A surface that mixes charged side chains with nonpolar ones poses a double problem: a binder must shield the hydrocarbon from water while finding partners for the charges it covers. The site considered here, on an actinomycete FAD-dependent pyridine nucleotide-disulfide oxidoreductase, was of this kind, being largely helical, with acids and bases interspersed among leucines, valines and alanines.

The target sequence, possibly a single domain of the enzyme, was: MKGQPMVSETHVRELLESSYEDAHLILEMGQLSVIDGASAEKDESALVVATARELRESHDVAHVNDEELTSIAALLDDRIAKLGA

The starting binder, an antibody Fv, was: VH: DVQLQESGPSLVKPSQTLSLTCSVTGDGGVLTFRSWIRKFPGNRLEYMGFVNYKRPSKYNPSLKSRISITRDTSKNQYYLDLNSVTTEDTATYYCANDPFDYWGQGTLVTVSA VL: DIVLTQSPATLSVTPGNSVSLSCRASQSAGMYFHWYQQKSHESPRLLIKYASYKESGIPSRFSGSGSGTDFTLSINSVETEDFGMYFCQQSNQFPDTFGGGTKLEIK

The two are predicted to dock like this:
Amino acid sequence: MKGQPMVSETHVRELLESSYEDAHLILEMGQLSVIDGASAEKDESALVVATARELRESHDVAHVNDEELTSIAALLDDRIAKLGA
Amino acid sequence: DVQLQESGPSLVKPSQTLSLTCSVTGDGGVLTFRSWIRKFPGNRLEYMGFVNYKRPSKYNPSLKSRISITRDTSKNQYYLDLNSVTTEDTATYYCANDPFDYWGQGTLVTVSA
Amino acid sequence: DIVLTQSPATLSVTPGNSVSLSCRASQSAGMYFHWYQQKSHESPRLLIKYASYKESGIPSRFSGSGSGTDFTLSINSVETEDFGMYFCQQSNQFPDTFGGGTKLEIK
């Protein structure tokens, strides 16, 4: 069963607009954050939820509106639930 | 763009293991959940399970210990093994991203003596 | 498992008319509910995700609505390319489950 939403449009926007070449959205100790890919690979306790590259490949990020950001956030919540289930 | 392609035998005998490969091409990330779904004759779809790069695979309880889903990240491939098949496992097998925005073309596997 | 019941099993329509396809869940799926189209000899194609969000590239005549246990896929002014099978799917409770499908056919 899905609980309270964790991922917001703000998280998605931060991920997609990051200056990192391949930003990673990670879950660590119940907290979401956007970090660079090299740091994410070194952090054994971090669970990678998404990368900017992945989202850009599967979405038209040049035309992302609020509705699409909301659907991406829902997708990432879905993913988090499966990672924890 | 991402493409998924199933490959493997089209005919398997009862009691054998059905083994399929999903090959992913394009810029599909290693973080995407890779799933197997099958469609039985009569249009019934069954979600079989998924694999992820960091967490153990998870399987539909209906398949119990018969199923194994694994991946080889270096080849951008993932695999389905279904043990001890019967004629009731005859279906079209699809690999797909999760959520199911990209699907392979599907491969029909017939289980017959 | 959450059981999804689609109705009707077959829906005959003249192109240009509008239709609605129903899917009901045995327990709440929240908004974690999706619609697919599958034409003969093709793979399923995602149309609507999370109850009402249209997938990129899907024509505007498709829309989804509903939440909880009752979900609807609407097709305004059906075109000849729309005939085929439609499946609903829930992802609220593992394992994901699919409805039995609605066949949309020419009247």

All structures and binding outcomes described here came from computational prediction, and none was measured. Binder residues carry the prefix H: (heavy chain) or L: (light chain) and are numbered sequentially along each chain; target residues have no prefix. Each variant was compared with its parent, the best design up to that point.

## Variant 1: H:K58M

Replacing H:K58 in CDR-H2 with methionine was predicted to be neutral. Both side chains rested against A85, which suggested that this contact needed no positive charge. The parent kept its lysine.

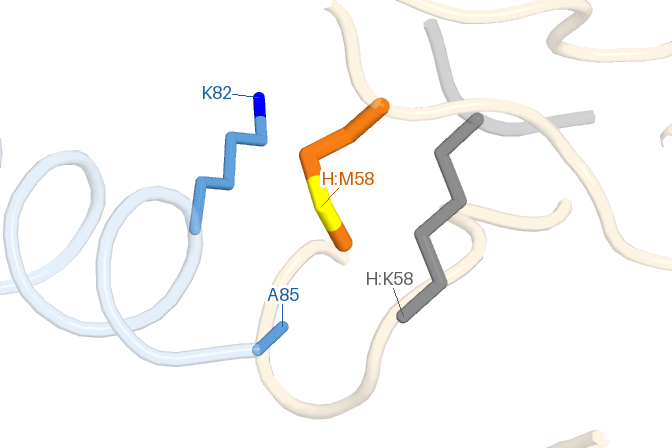
H:K58M beside K82 and A85, with the old side chain in gray, the new one in orange and target residues in blue. Only one of the repeated predictions is pictured each time, with dashes for its possible hydrogen bonds; the discussion ignores those that don't recur across predictions.

## Variant 2: H:D27N

The CDR-H1 replacement H:D27N left predicted binding essentially unchanged. The aspartate had lain close to the like charge of E57, and asparagine touched the same residue without that repulsion. Relieving it apparently counted for little, and the replacement was not kept.

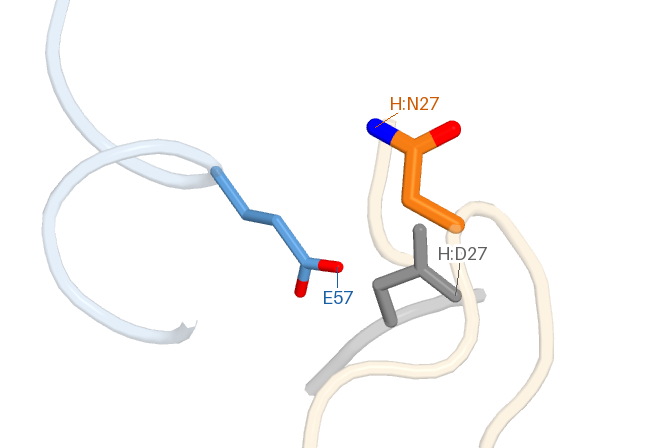
H:D27N with target residue E57.

## Variant 3: H:D27K

Reversing the charge at the same position, with H:D27K, was also predicted to be neutral. Lysine lay against E57 but formed no salt bridge. Water may have screened these charges enough to make their sign unimportant, and the aspartate stayed.

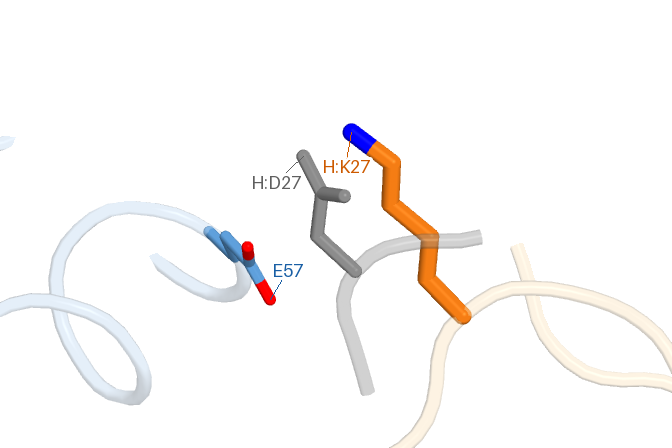
H:D27K with target residue E57.

## Variant 4: L:S91W

In CDR-L3, L:S91W was predicted to impair binding. The serine had made a hydrogen bond to D78 and, through its backbone, another to K2. With tryptophan, the binder could not be placed reliably on the target, so its contacts were uncertain. A bulky indole may simply not have fitted where a small hydroxyl did. Serine was retained.

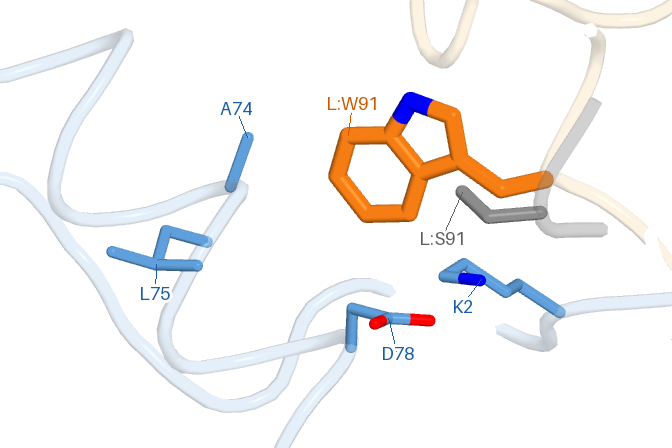
L:S91W with target residues K2, A74, L75 and D78.

## Variant 5: L:Y50K

Predicted binding was about the same after L:Y50K in CDR-L2. Tyrosine had covered A74, L75 and D78 and hydrogen-bonded to D78, whereas lysine kept the A74 contact and formed a salt bridge with D77.

The binder also shifted. H:P99 met D78 and H:D101 met L75, while H:D98 approached the like charge of D78. L:Y32 lost K2, and L:Y53 lost E67 and S71. Gains and losses seemed to cancel, so the parent was unchanged.

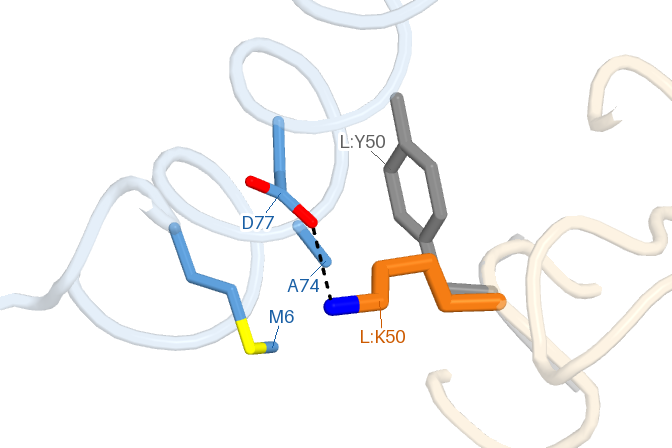
L:Y50K with target residues M6, A74 and D77, the old binder superimposed on the new pose.

## Variant 6: H:G28H

H:G28H, in CDR-H1, was predicted to have no appreciable effect. Glycine had made no persistent contact, while histidine reached E57. As at the neighboring position, merely touching this glutamate appeared to be worth little, and glycine remained.

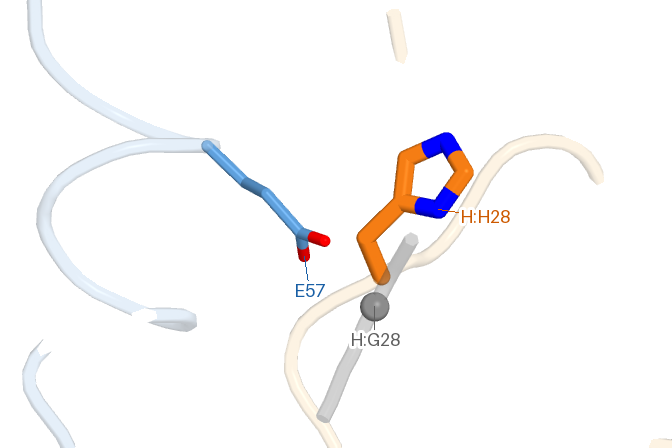
H:G28H with target residue E57.

## Variant 7: H:D98E

Lengthening an acidic side chain in CDR-H3, by H:D98E, was predicted to improve binding. Like aspartate, glutamate lay against K82 and formed a salt bridge with it. Its backbone also gained a hydrogen bond to R79, and L:F94 came into contact with K82. The extra methylene probably preserved the ion pair while letting the surrounding loops settle more favorably. This variant became the parent.

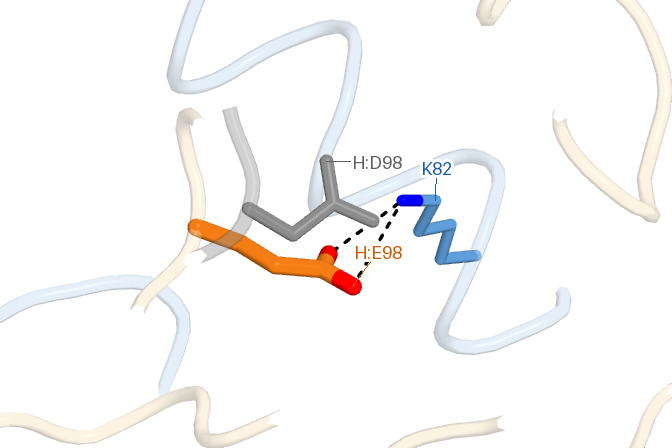
H:D98E with target residue K82.

## Variant 8: L:Y53T

The replacement L:Y53T in CDR-L2 was predicted to be deleterious. Tyrosine had stretched across E67, T70 and S71 on a helical face, but threonine only grazed E67 and S71. Both residues carry a hydroxyl, so the reach and broad surface of the ring were the likely loss. Tyrosine was kept.

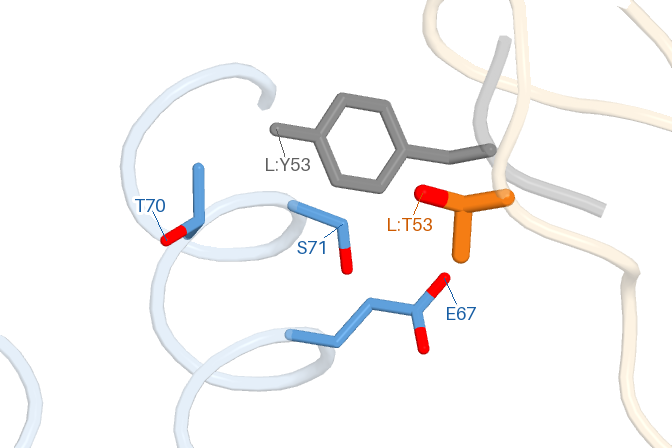
L:Y53T with target residues E67, T70 and S71.

## Variant 9: H:Y53N

Exchanging H:Y53 in CDR-H2 for asparagine was predicted to impair binding. In the parent, this tyrosine rested on V48 and hydrogen-bonded to E41. Asparagine held no lasting contact, and L:F94 also parted from K82. The amide was presumably too short to reach a polar partner and a poor cover for valine. The variant was set aside.

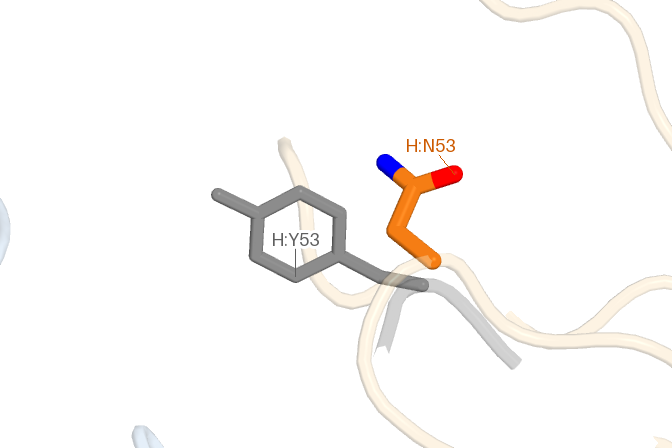
H:Y53N, with the old binder superimposed on the new pose and no target residue near enough to be drawn.

## Variant 10: L:Q93E

Introducing an acid into CDR-L3 with L:Q93E was predicted to be neutral. Glutamine and glutamate each only brushed M1, and the new charge formed no salt bridge. The position appeared peripheral, and glutamine stayed.

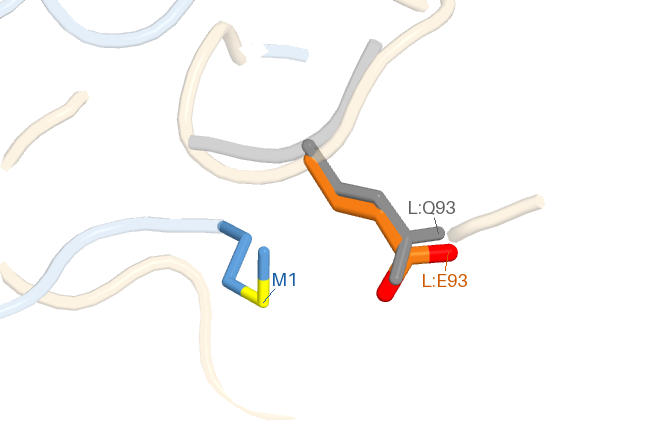
L:Q93E with target residue M1.

## Variant 11: H:P99W

A deleterious effect was predicted for H:P99W in CDR-H3. Proline had sat against L75, and tryptophan touched both L75 and L76, but the contacts of CDR-H1 changed too. H:L31 gained V48 and H:F33 gained K82, whereas H:V30 left R53 and E54, the H:T32 backbone lost its hydrogen bond to E54, and H:D27 neared the like charge of E57. Accommodating the indole may have cost more than its added surface returned. The parent kept proline.

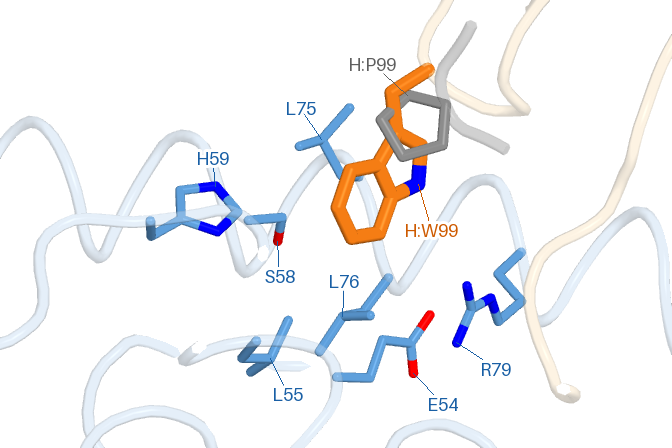
H:P99W with target residues including E54, L75, L76 and R79.

## Variant 12: H:T32M

In CDR-H1, H:T32M was predicted to impair binding. Threonine had nestled against E54, hydrogen-bonding to E54 and R79 through its hydroxyl and to E54 through its backbone. Methionine, which lacks a hydroxyl, made no stable contact.

Elsewhere, H:V30 lost R53, H:E98 lost its backbone bond to R79, and L:F94 left K82. New contacts from H:L31 to V48 and from H:K54 to the A46 backbone evidently did not compensate. Threonine, which seemed to support a wider polar network, was retained.

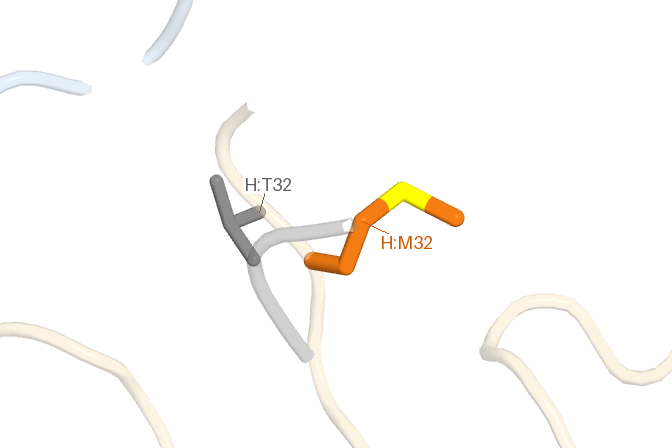
H:T32M, with the old binder superimposed on the new pose and no target residue within drawing range.

## Variant 13: H:D27N

Tried again in the parent carrying H:D98E, H:D27N was once more predicted to be neutral. Here aspartate only skimmed E57, and asparagine made fuller contact. H:T32 gained A50 and H:Y102 hydrogen-bonded to the E57 backbone, while H:V30 lost E54. These adjustments brought no evident net advantage, and the replacement was not adopted.

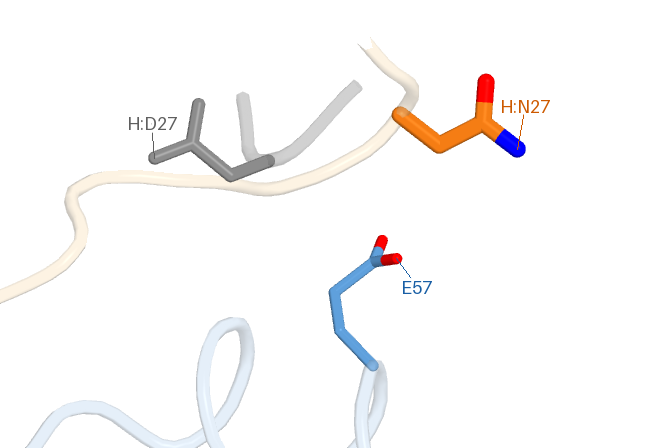
H:D27N with target residue E57, the old binder superimposed on the new pose.

## Variant 14: H:R34Y

The CDR-H1 replacement H:R34Y was predicted to be beneficial. Neither arginine nor tyrosine touched the target consistently. Nearby, H:T32 gained A50 but lost its backbone bond to E54, and H:V30 withdrew from R53 and E54. These contacts did not explain the improvement, although an indirect effect on loop support was possible. The variant became the parent.

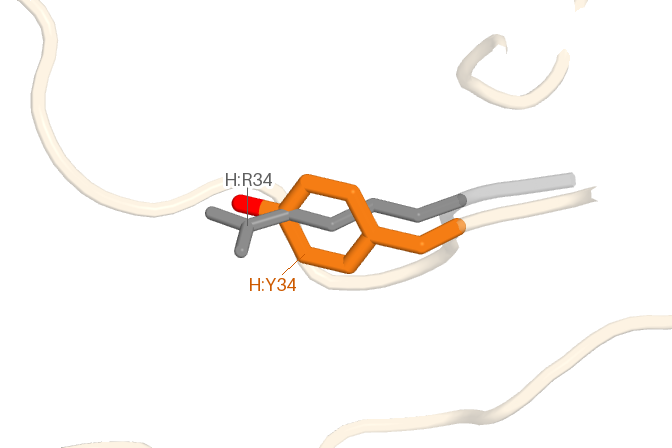
H:R34Y, with no target residue near enough to be drawn.

## Variant 15: H:R55G

Removing a side chain from CDR-H2, by H:R55G, was predicted to improve binding. Arginine had lain on L47 and L83 and hydrogen-bonded to the L83 backbone, while glycine made no sustained contact. Hydrogen bonds appeared elsewhere, however: from H:Y53 to H24, from H:K54 to the A46 backbone, and from the H:T32 backbone to E54. Glycine may have freed the loop to position its other residues better, or spared the cost of holding a charge beside leucines. The replacement was carried forward.

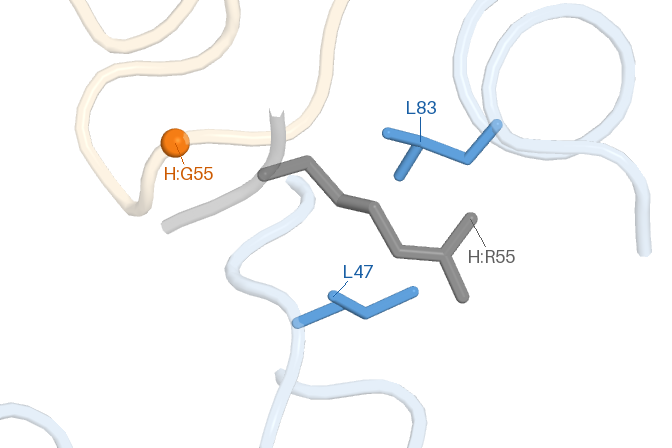
H:R55G with target residues L47 and L83.

## The final design and the site's preferences

The best design combined H:R34Y, H:R55G and H:D98E, and was predicted to bind far better than the starting Fv, with a confidently modelled interface.

Its sequence was: VH: DVQLQESGPSLVKPSQTLSLTCSVTGDGGVLTFYSWIRKFPGNRLEYMGFVNYKGPSKYNPSLKSRISITRDTSKNQYYLDLNSVTTEDTATYYCANEPFDYWGQGTLVTVSA VL: DIVLTQSPATLSVTPGNSVSLSCRASQSAGMYFHWYQQKSHESPRLLIKYASYKESGIPSRFSGSGSGTDFTLSINSVETEDFGMYFCQQSNQFPDTFGGGTKLEIK

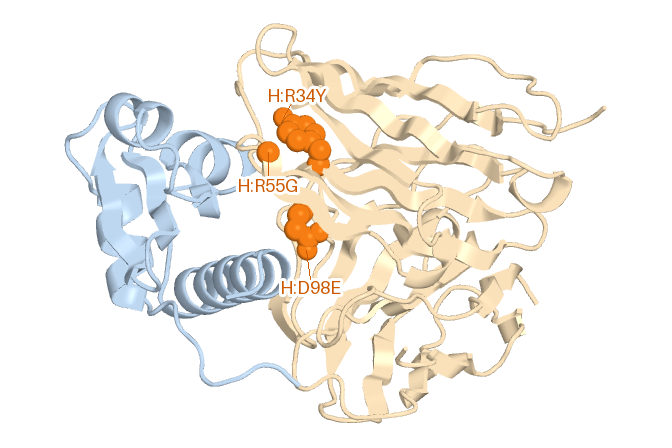
The final complex, with the target in pale blue, the binder in pale orange and side chains that differ from the start as orange spheres.

The predictions favored well-fitted polar partners for the charged helical residues. K82 paired with L:D96 and H:E98, where glutamate was preferred to aspartate, and was flanked by the rings of H:F50 and L:F94. Small hydroxyl-bearing residues suited H:T32, which linked E54 and R79, and L:S91, which engaged D78 and K2.

Aromatic side chains were favored over shorter polar ones at L:Y53, across E67, T70 and S71, and at H:Y53, on V48. H:F33 covered V49, R79 and L83 but was never varied, and L:Y50 tolerated lysine with a shift in pose. Compact H:P99 suited L75. Tyrosine at H:34 and glycine at H:55 were preferred to arginine, apparently for indirect reasons.

The predictions argued against larger side chains such as tryptophan at L:91 or H:99 and methionine at H:32, and against trimming either tyrosine at position 53. They offered no reward for the charge changes tried at H:27, H:58 and L:93, or for extra contact with E57 from CDR-H1.